Biochemist: The target is an HDOD domain-containing signal-transduction protein from Campylobacter: MNEAIYKSIKSLPPLDETIIKIQQICSSDDSDIAELISVIHQDPMLTANILRSANSPLYGFSREIADINRAVALFGMATIRGFALAGTIKKSFKIDLTPYGISGTKFMDLAIMQNALAFNWCSKINRELLNIISPASFMMDIGKIIIAKELIDSKKSDNFRSKMQNISTPDELCQLEMDIVGISSQMVTAQIFKNWNLEPEIADVIKYSLNPTDAPEVLRKHCAILNIISNSINVFDTLSQSQIDNSQELLKLYNLDAKLYLNAIDKVKN

The starting minibinder is: ITKEDYDYIREVLDDPDFDMSDENYKRLKDLSDRVWDLVADDPEQFSLDDLVLFAEFNKKANKLLYKYESQ

Structure prediction before any mutation:
Amino acid sequence: MNEAIYKSIKSLPPLDETIIKIQQICSSDDSDIAELISVIHQDPMLTANILRSANSPLYGFSREIADINRAVALFGMATIRGFALAGTIKKSFKIDLTPYGISGTKFMDLAIMQNALAFNWCSKINRELLNIISPASFMMDIGKIIIAKELIDSKKSDNFRSKMQNISTPDELCQLEMDIVGISSQMVTAQIFKNWNLEPEIADVIKYSLNPTDAPEVLRKHCAILNIISNSINVFDTLSQSQIDNSQELLKLYNLDAKLYLNAIDKVKN
Amino acid sequence: ITKEDYDYIREVLDDPDFDMSDENYKRLKDLSDRVWDLVADDPEQFSLDDLVLFAEFNKKANKLLYKYESQ
């Protein structure tokens, strides 16, 4: 729909060889944990970035995670891949989120906080959910970077930022994006995933995260979880009482256990 | 983690057609949770070989448990 946004997506650089290799390993049913560890070890910068993220106090581990072996044992392949993929954002994009009213540093901090909630919560539901939810929770907002660039280039940034002040939820923000640029950030993120040949299931969960009942049946639980994460932690606020209250209404709507969610919130807030 | 637990972990990993009876579901879930909790509490108590074994076990266990729970 927005031709300039689709051109910006198509002009993105390819993912690094190491990130592509990690995807191949993690996508294979025959994948080997030792092979994943070996690939990460061969890239010292990636190793350092993964360990820095894994040691965030938001995850609630009592001890420092000193190496990738321990990180993989604690987080699993999917979340380690999520850390690796999130680490490419600064390389892949010139981040200017002025239209959204947040800094690039804040944007990256939100991605870690969203994943920390996903990890602490889904680990108590069923850790297999993290195969989709971990990479999704890290990456779900990257479409905002592309939309922000278009808003700046078309001189709509100030108007968008002004209207941001009158809204407070992901649904309202999606509508504002649709009104001004004709495409939501969720859809832009899904198109970026397609451009990078990333998993269609992850792209679909992000695409349908604000409307889980529109998703394929097998993905509706993932979409509902991602919806709640995005309502709990977003560009407007992080774990405010109103966000938690709204998320509890969504938990009731989707028949999800509020106790597990609230326990995960406590670990992230510590 | 007992010797019997290690034997079960290897049984699960070595059997490509591991059968998810109600009994195996309960045992697998209990062991998977206990292994994760022990590693999360103090990963230094385990060798690097054990950590890789537990990661492989949890990967397979998570898939089996999810499939069973989704029926």
């Amino acid at each position: 729909m927005n031709e300039a946004i689709y051109k910006s997506i198509k002009s993105l650089p390819p993912l690094d060889e190491t990130i592509i290799k990690i995807q191949q390993i993690c996508s294979s049913d025959d994948s080997d944990i030792a092979e994943l560890i070996s690939v990460i070890h061969q890239d010292p910068m990636l190793t350092a970035n993964i360990l820095r993220s894994a040691n965030s106090p938001l995850y609630g581990f009592s001890r420092e995670i000193a190496d990738i072996n321990r990180a993989v044992a604690l987080f699993g392949m999917a979340t380690i891949r999520g850390f690796a993929l999130a680490g490419t954002i600064k390389k892949s994009f010139k981040i200017d989120l002025t239209p959204y009213g947040i800094s690039g540093t804040k944007f990256m901090d939100l991605a870690i906080m969203q994943n920390a909630l996903a990890f602490n919560w889904c680990s108590k539901i069923n850790r297999e959910l993290l195969n989709i939810i971990s990479p999704a929770s890290f990456m779900m907002d990257i479409g905002k970077i592309i939309i922000a660039k278009e808003l700046i280039d078309s001189k709509k940034s100030d108007n968008f930022r002004s209207k941001m002040q009158n809204i407070s939820t992901p649904d309202e923000l999606c509508q504002l994006e649709m009104d001004i640029v004709g495409i939501s950030s969720q859809m832009v993120t899904a198109q970026i995933f397609k451009n990078w040949n990333l998993e269609p299931e992850i792209a679909d969960v992000i695409k349908y995260s604000l409307n889980p009942t529109d998703a394929p049946e097998v993905l509706r639980k993932h979409c509902a979880i991602l919806n709640i994460i995005s309502n709990s932690i977003n560009v407007f606020d992080t774990l405010s009482q109103s966000q938690i209250d709204n998320s509890q209404e969504l938990l009731k709507l989707y028949n999800l256990d509020a106790k597990l969610y609230l326990n995960a919130i406590d670990k992230v807030k510590n | 983690i007992t010797k019997e637990d290690y034997d079960y972990i290897r049984e699960v990993l070595d059997d490509p057609d591991f059968d998810m009876s109600d009994e195996n579901y309960k045992r697998l879930k209990d062991l998977s949770d206990r292994v994760w909790d022990l590693v999360a509490d103090d990963p230094e108590q385990f060798s690097l070989d054990d950590l890789v074994l537990f990661a492989e076990f949890n990967k397979k266990a998570n898939k089996l448990l999810y499939k069973y729970e989704s029926q």

Structural biologist: Every structure and binding outcome here is predicted, not measured.

Biochemist: Does changing the binder's Trp36 to His enhance affinity over the starting design?

Structural biologist: Yes, predicted affinity rises, making this the reference. In helix 2, tryptophan lay against target Phe61, Phe119 and Arg127 and hydrogen-bonded to Leu74's backbone. Histidine instead hydrogen-bonds to Arg127, while binder Ser32 stops doing so. A smaller, polar ring may suit this arginine better.

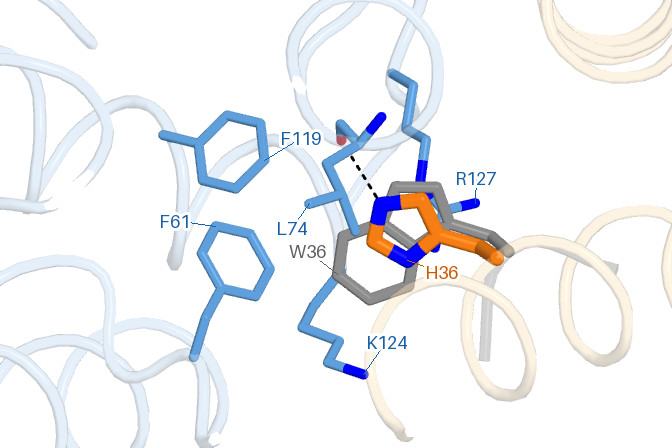
Trp36 to His near target Phe61, Leu74, Phe119 and Arg127, with the old side chain gray, the new orange and target residues blue. Throughout, dashed lines are the polar contacts of just the one model drawn; the text goes by what most predictions agree on, which may be fewer bonds.

Biochemist: Could Leu51 to Glu with Glu69 to Leu weaken the interaction?

Structural biologist: Yes, the pair is predicted to weaken it. In helix 3, Glu51 gains a salt bridge to target Arg70, but loses leucine's contact with Ala73 and approaches the like-charged Asp67. Leu69 gives up a hydrogen bond to target Asn126. Either change could be responsible.

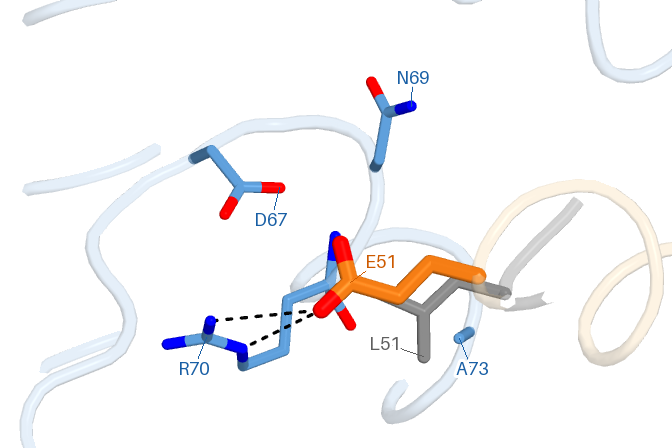
Leu51 to Glu near target Asp67, Asn69, Arg70 and Ala73.

Biochemist: Does Ala55 to His enhance binding?

Structural biologist: No, predicted binding falls sharply. This helix 3 alanine rests against target Ile33. Histidine also reaches Met77, but binder Glu56 loses its hydrogen bond to Ile33's backbone, and His36 its bond to Arg127. The ring may be too bulky here.

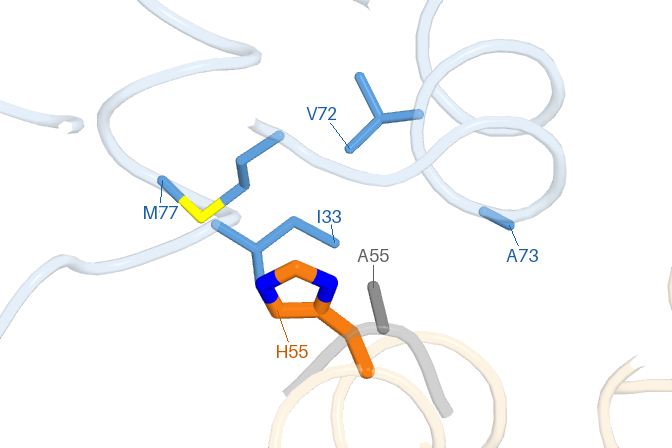
Ala55 to His near target Ile33, Val72, Ala73 and Met77.

Biochemist: Does the Asn62 to Leu variant show higher affinity than the reference?

Structural biologist: No, the prediction is far worse. Asparagine in helix 3 lay against target Arg127. Leucine may suit that charged neighborhood poorly, but the variant has no reliably modelled placement, so its contacts cannot tell us.

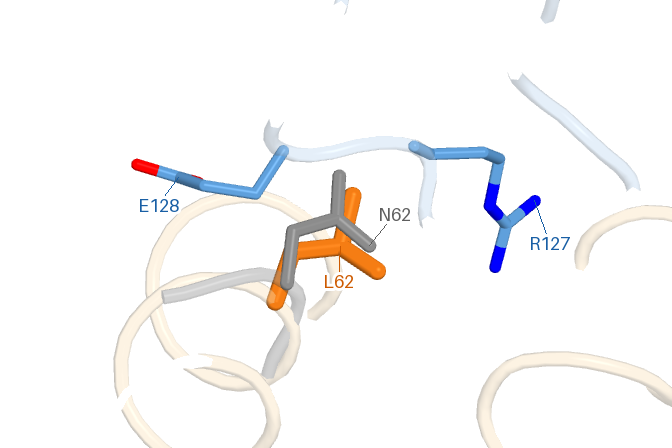
Asn62 to Leu near target Arg127 and Glu128.

Biochemist: Could Leu48 to Gln weaken the interaction?

Structural biologist: Unlikely; it is predicted to strengthen it, and joins His36 in the reference. Leucine in helix 3 merely touched target Asn69, whereas Gln48 adds hydrogen bonds, plausibly a better match for an amide. Binder Val39 and Ala40 also gain backbone hydrogen bonds to target Arg70, although Asp42 and Glu44 lose salt bridges to target Arg63 and Arg70, respectively.

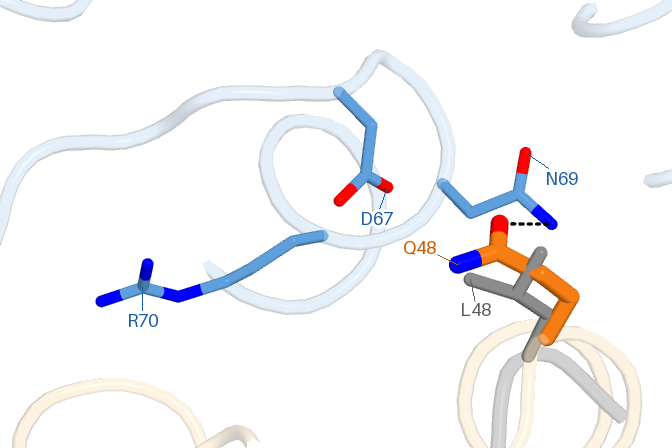
Leu48 to Gln near target Asp67, Asn69 and Arg70.

Biochemist: Does Glu44 to Leu enhance binding?

Structural biologist: No, it reduces predicted binding. In the reference, this loop glutamate now forms a salt bridge with target Arg63. Leucine finds no lasting partner, so the charge probably matters.

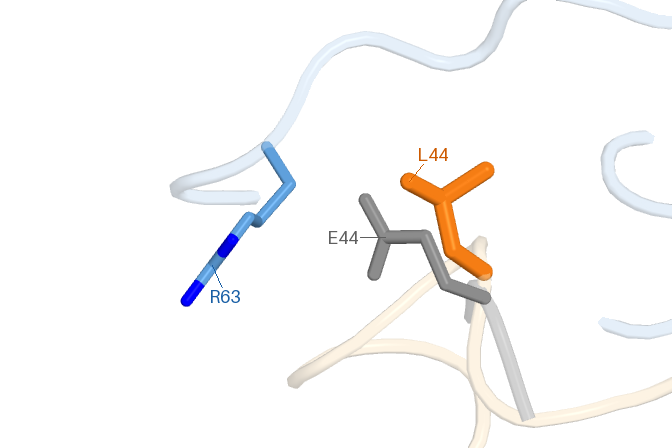
Glu44 to Leu near target Arg63.

Biochemist: Does Asp41 to Ala with Asn62 to Gly raise affinity?

Structural biologist: No, computed affinity is greatly diminished. Position 41, in helix 2, loses its backbone hydrogen bond to target Arg63. Gly62 leaves target Arg127 and only grazes Glu128, and glycine may also loosen the helix. Their effects cannot be separated.

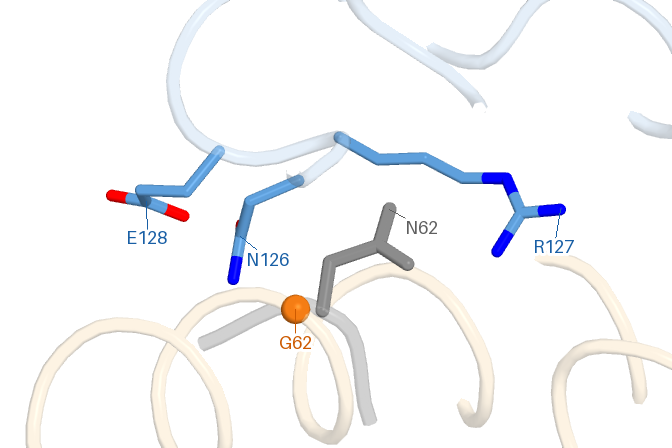
Asn62 to Gly near target Asn126, Arg127 and Glu128.

Biochemist: Could Tyr66 to Pro weaken the interaction?

Structural biologist: Yes, it is expected to. Late in helix 3, tyrosine covers target Asn126, Glu128 and Leu129. Proline reaches only Asn126, and binder Glu69 loses its hydrogen bond to that residue. Lost surface and a distorted helix could both contribute.

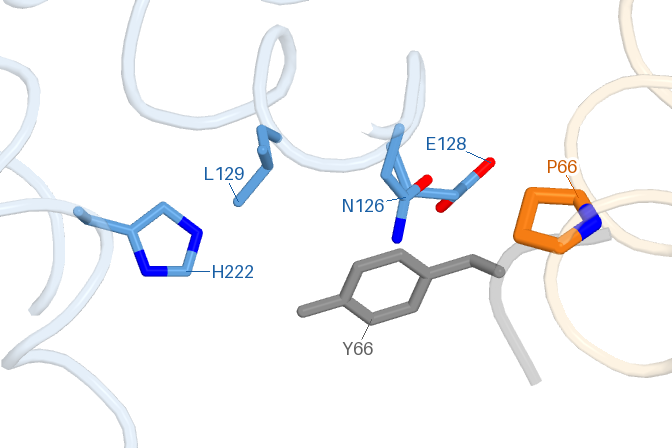
Tyr66 to Pro near target Asn126, Glu128, Leu129 and His222.

Biochemist: Does Glu56 to Pro enhance binding?

Structural biologist: No, modelled binding drops steeply. Proline removes a charge beside target Asp32 and still touches Ile33, but loses the hydrogen bond to Ile33's backbone. Lacking an amide hydrogen, it probably disrupts the middle of helix 3.

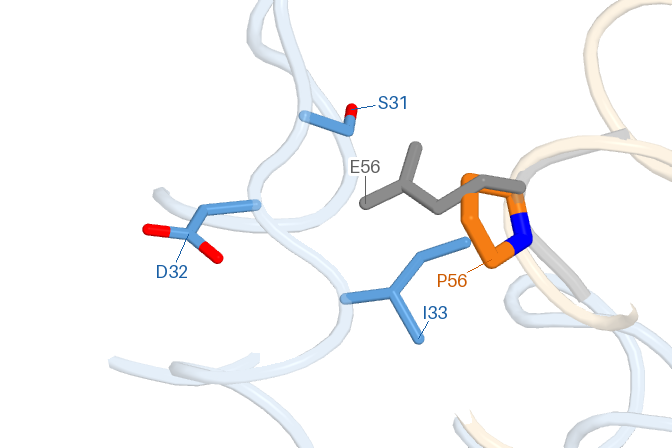
Glu56 to Pro near target Ser31, Asp32 and Ile33.

Biochemist: Does the Lys59 to His variant show enhanced affinity?

Structural biologist: No, predicted affinity is comparable, so lysine stays. This helix 3 position keeps touching target Met77 and trades a hydrogen bond to Ser31 for contact with Ile33, apparently an even exchange.

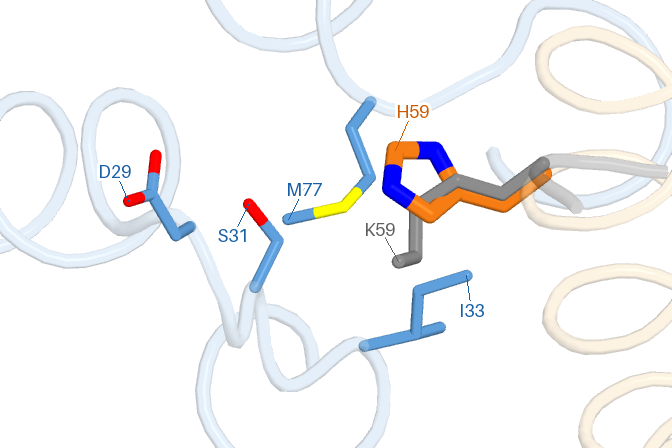
Lys59 to His near target Asp29, Ser31, Ile33 and Met77.

Biochemist: Could Glu56 to Tyr with Asn58 to Phe weaken the interaction?

Structural biologist: Unlikely; the prediction is stronger binding, and both enter the reference. Tyr56 replaces likely repulsion from target Asp32 with a hydrogen bond, stays against Ile33 and bonds to Ala34's backbone. Nearby in helix 3, Phe58 settles against target Ala73, which asparagine hardly reached. Both look helpful, but neither can be credited alone.

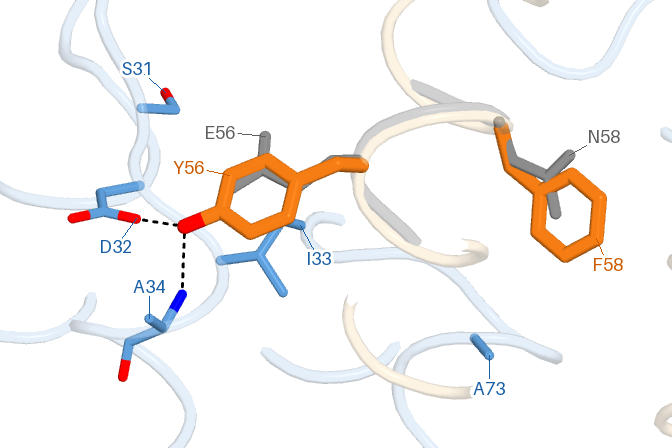
Glu56 to Tyr and Asn58 to Phe near target Ser31, Asp32, Ile33, Ala34 and Ala73.

Biochemist: Does Asp41 to Glu with Ala55 to Ile enhance binding?

Structural biologist: No, it reduces computed binding. Glu41 keeps the backbone hydrogen bond to target Arg63. Ile55 adds target Val72 to alanine's contacts with Ile33 and Ala73, but binder Tyr56 loses its bond to target Asp32. Crowding at 55 would fit the histidine result, though Glu41 may contribute.

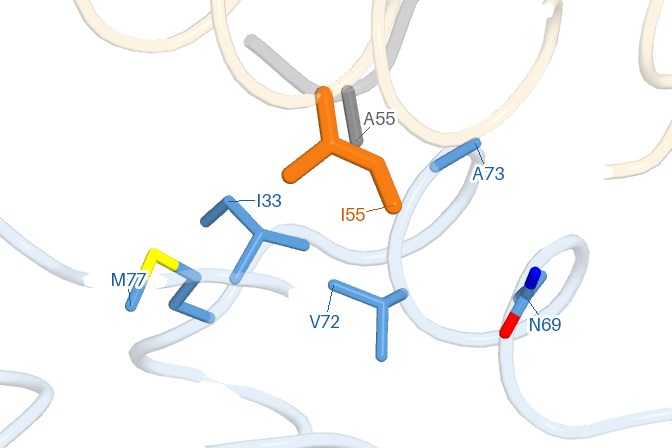
Ala55 to Ile near target Ile33, Asn69, Val72, Ala73 and Met77.

Biochemist: Does the Ser32 to Glu variant show higher affinity?

Structural biologist: No, it is predicted to be comparable, and serine stays. In helix 2, serine only brushed target Arg127, while glutamate forms a salt bridge. Binder Asp33 already pairs with that arginine, so another acid may add little.

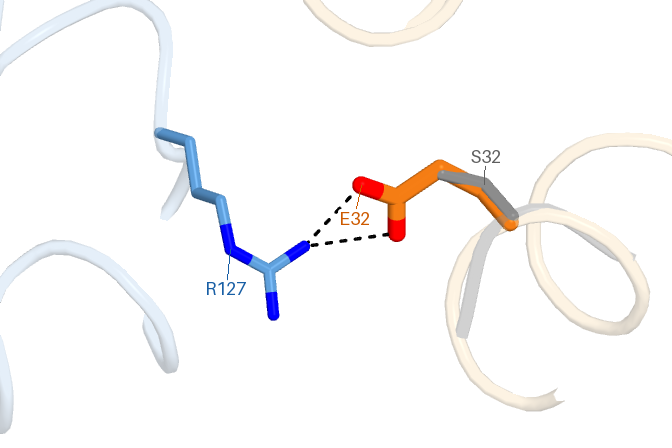
Ser32 to Glu near target Arg127.

Biochemist: Could Leu65 to Ala weaken the interaction?

Structural biologist: Unlikely; predicted binding stays similar, and the reference stands. Both side chains, late in helix 3, scarcely reach target Asn126. Binder Asp33 loses its salt bridge to target Arg127 without evident cost.

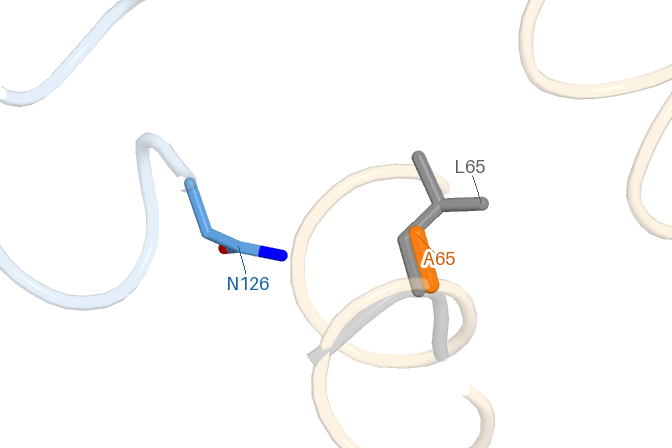
Leu65 to Ala near target Asn126.

Biochemist: Does Lys59 to Arg enhance binding?

Structural biologist: No, modelled binding is essentially unaltered, so lysine remains. It lies against target Ser31 and Met77, whereas arginine hydrogen-bonds to Ser31's backbone and touches Ile33. As with histidine, the position seems tolerant.

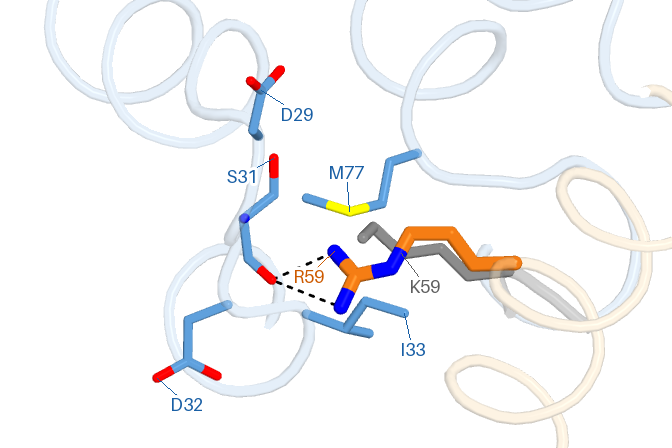
Lys59 to Arg near target Asp29, Ser31, Asp32, Ile33 and Met77.

Biochemist: Which design is best overall?

Structural biologist: The one combining Trp36 to His, Leu48 to Gln, Glu56 to Tyr and Asn58 to Phe. It is predicted to bind far better than the start, with a confidently modelled interface: ITKEDYDYIREVLDDPDFDMSDENYKRLKDLSDRVHDLVADDPEQFSQDDLVLFAYFFKKANKLLYKYESQ

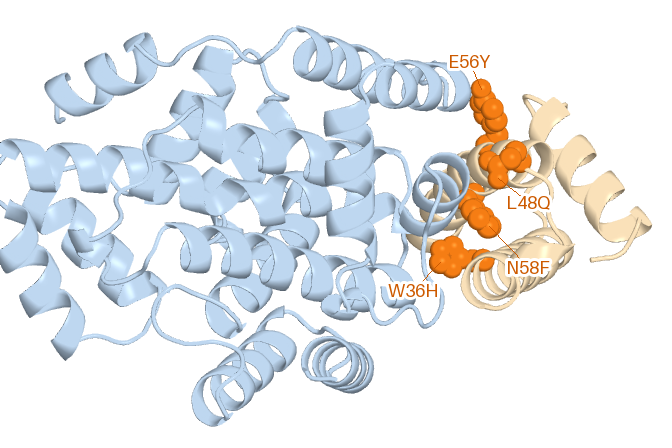
The final complex, with the target pale blue, the binder pale orange and side chains that differ from the start as orange spheres.

Biochemist: What does this target want from a binder?

Structural biologist: The predictions favor polar partners for its polar surface: histidine at binder position 36 beside target Arg127 and Leu74, an acid at 44 for Arg63, and glutamine at 48 for Asn69. The binder's backbone at 39 to 41 also engages target Arg70 and Arg63.

Along helix 3, they favor a small residue at 55 against target Ile33 and Ala73, and, as a pair, Tyr56 by target Asp32 with Phe58 on Ala73. Binder Asn62 and Tyr66 are worth keeping against target residues 126 to 129.

They disfavor proline at 56 or 66, leucine at 44 or 62, and probably bulk at 55. Positions 32, 59 and 65 tolerate the changes tried, and an added salt bridge does not guarantee better predicted binding.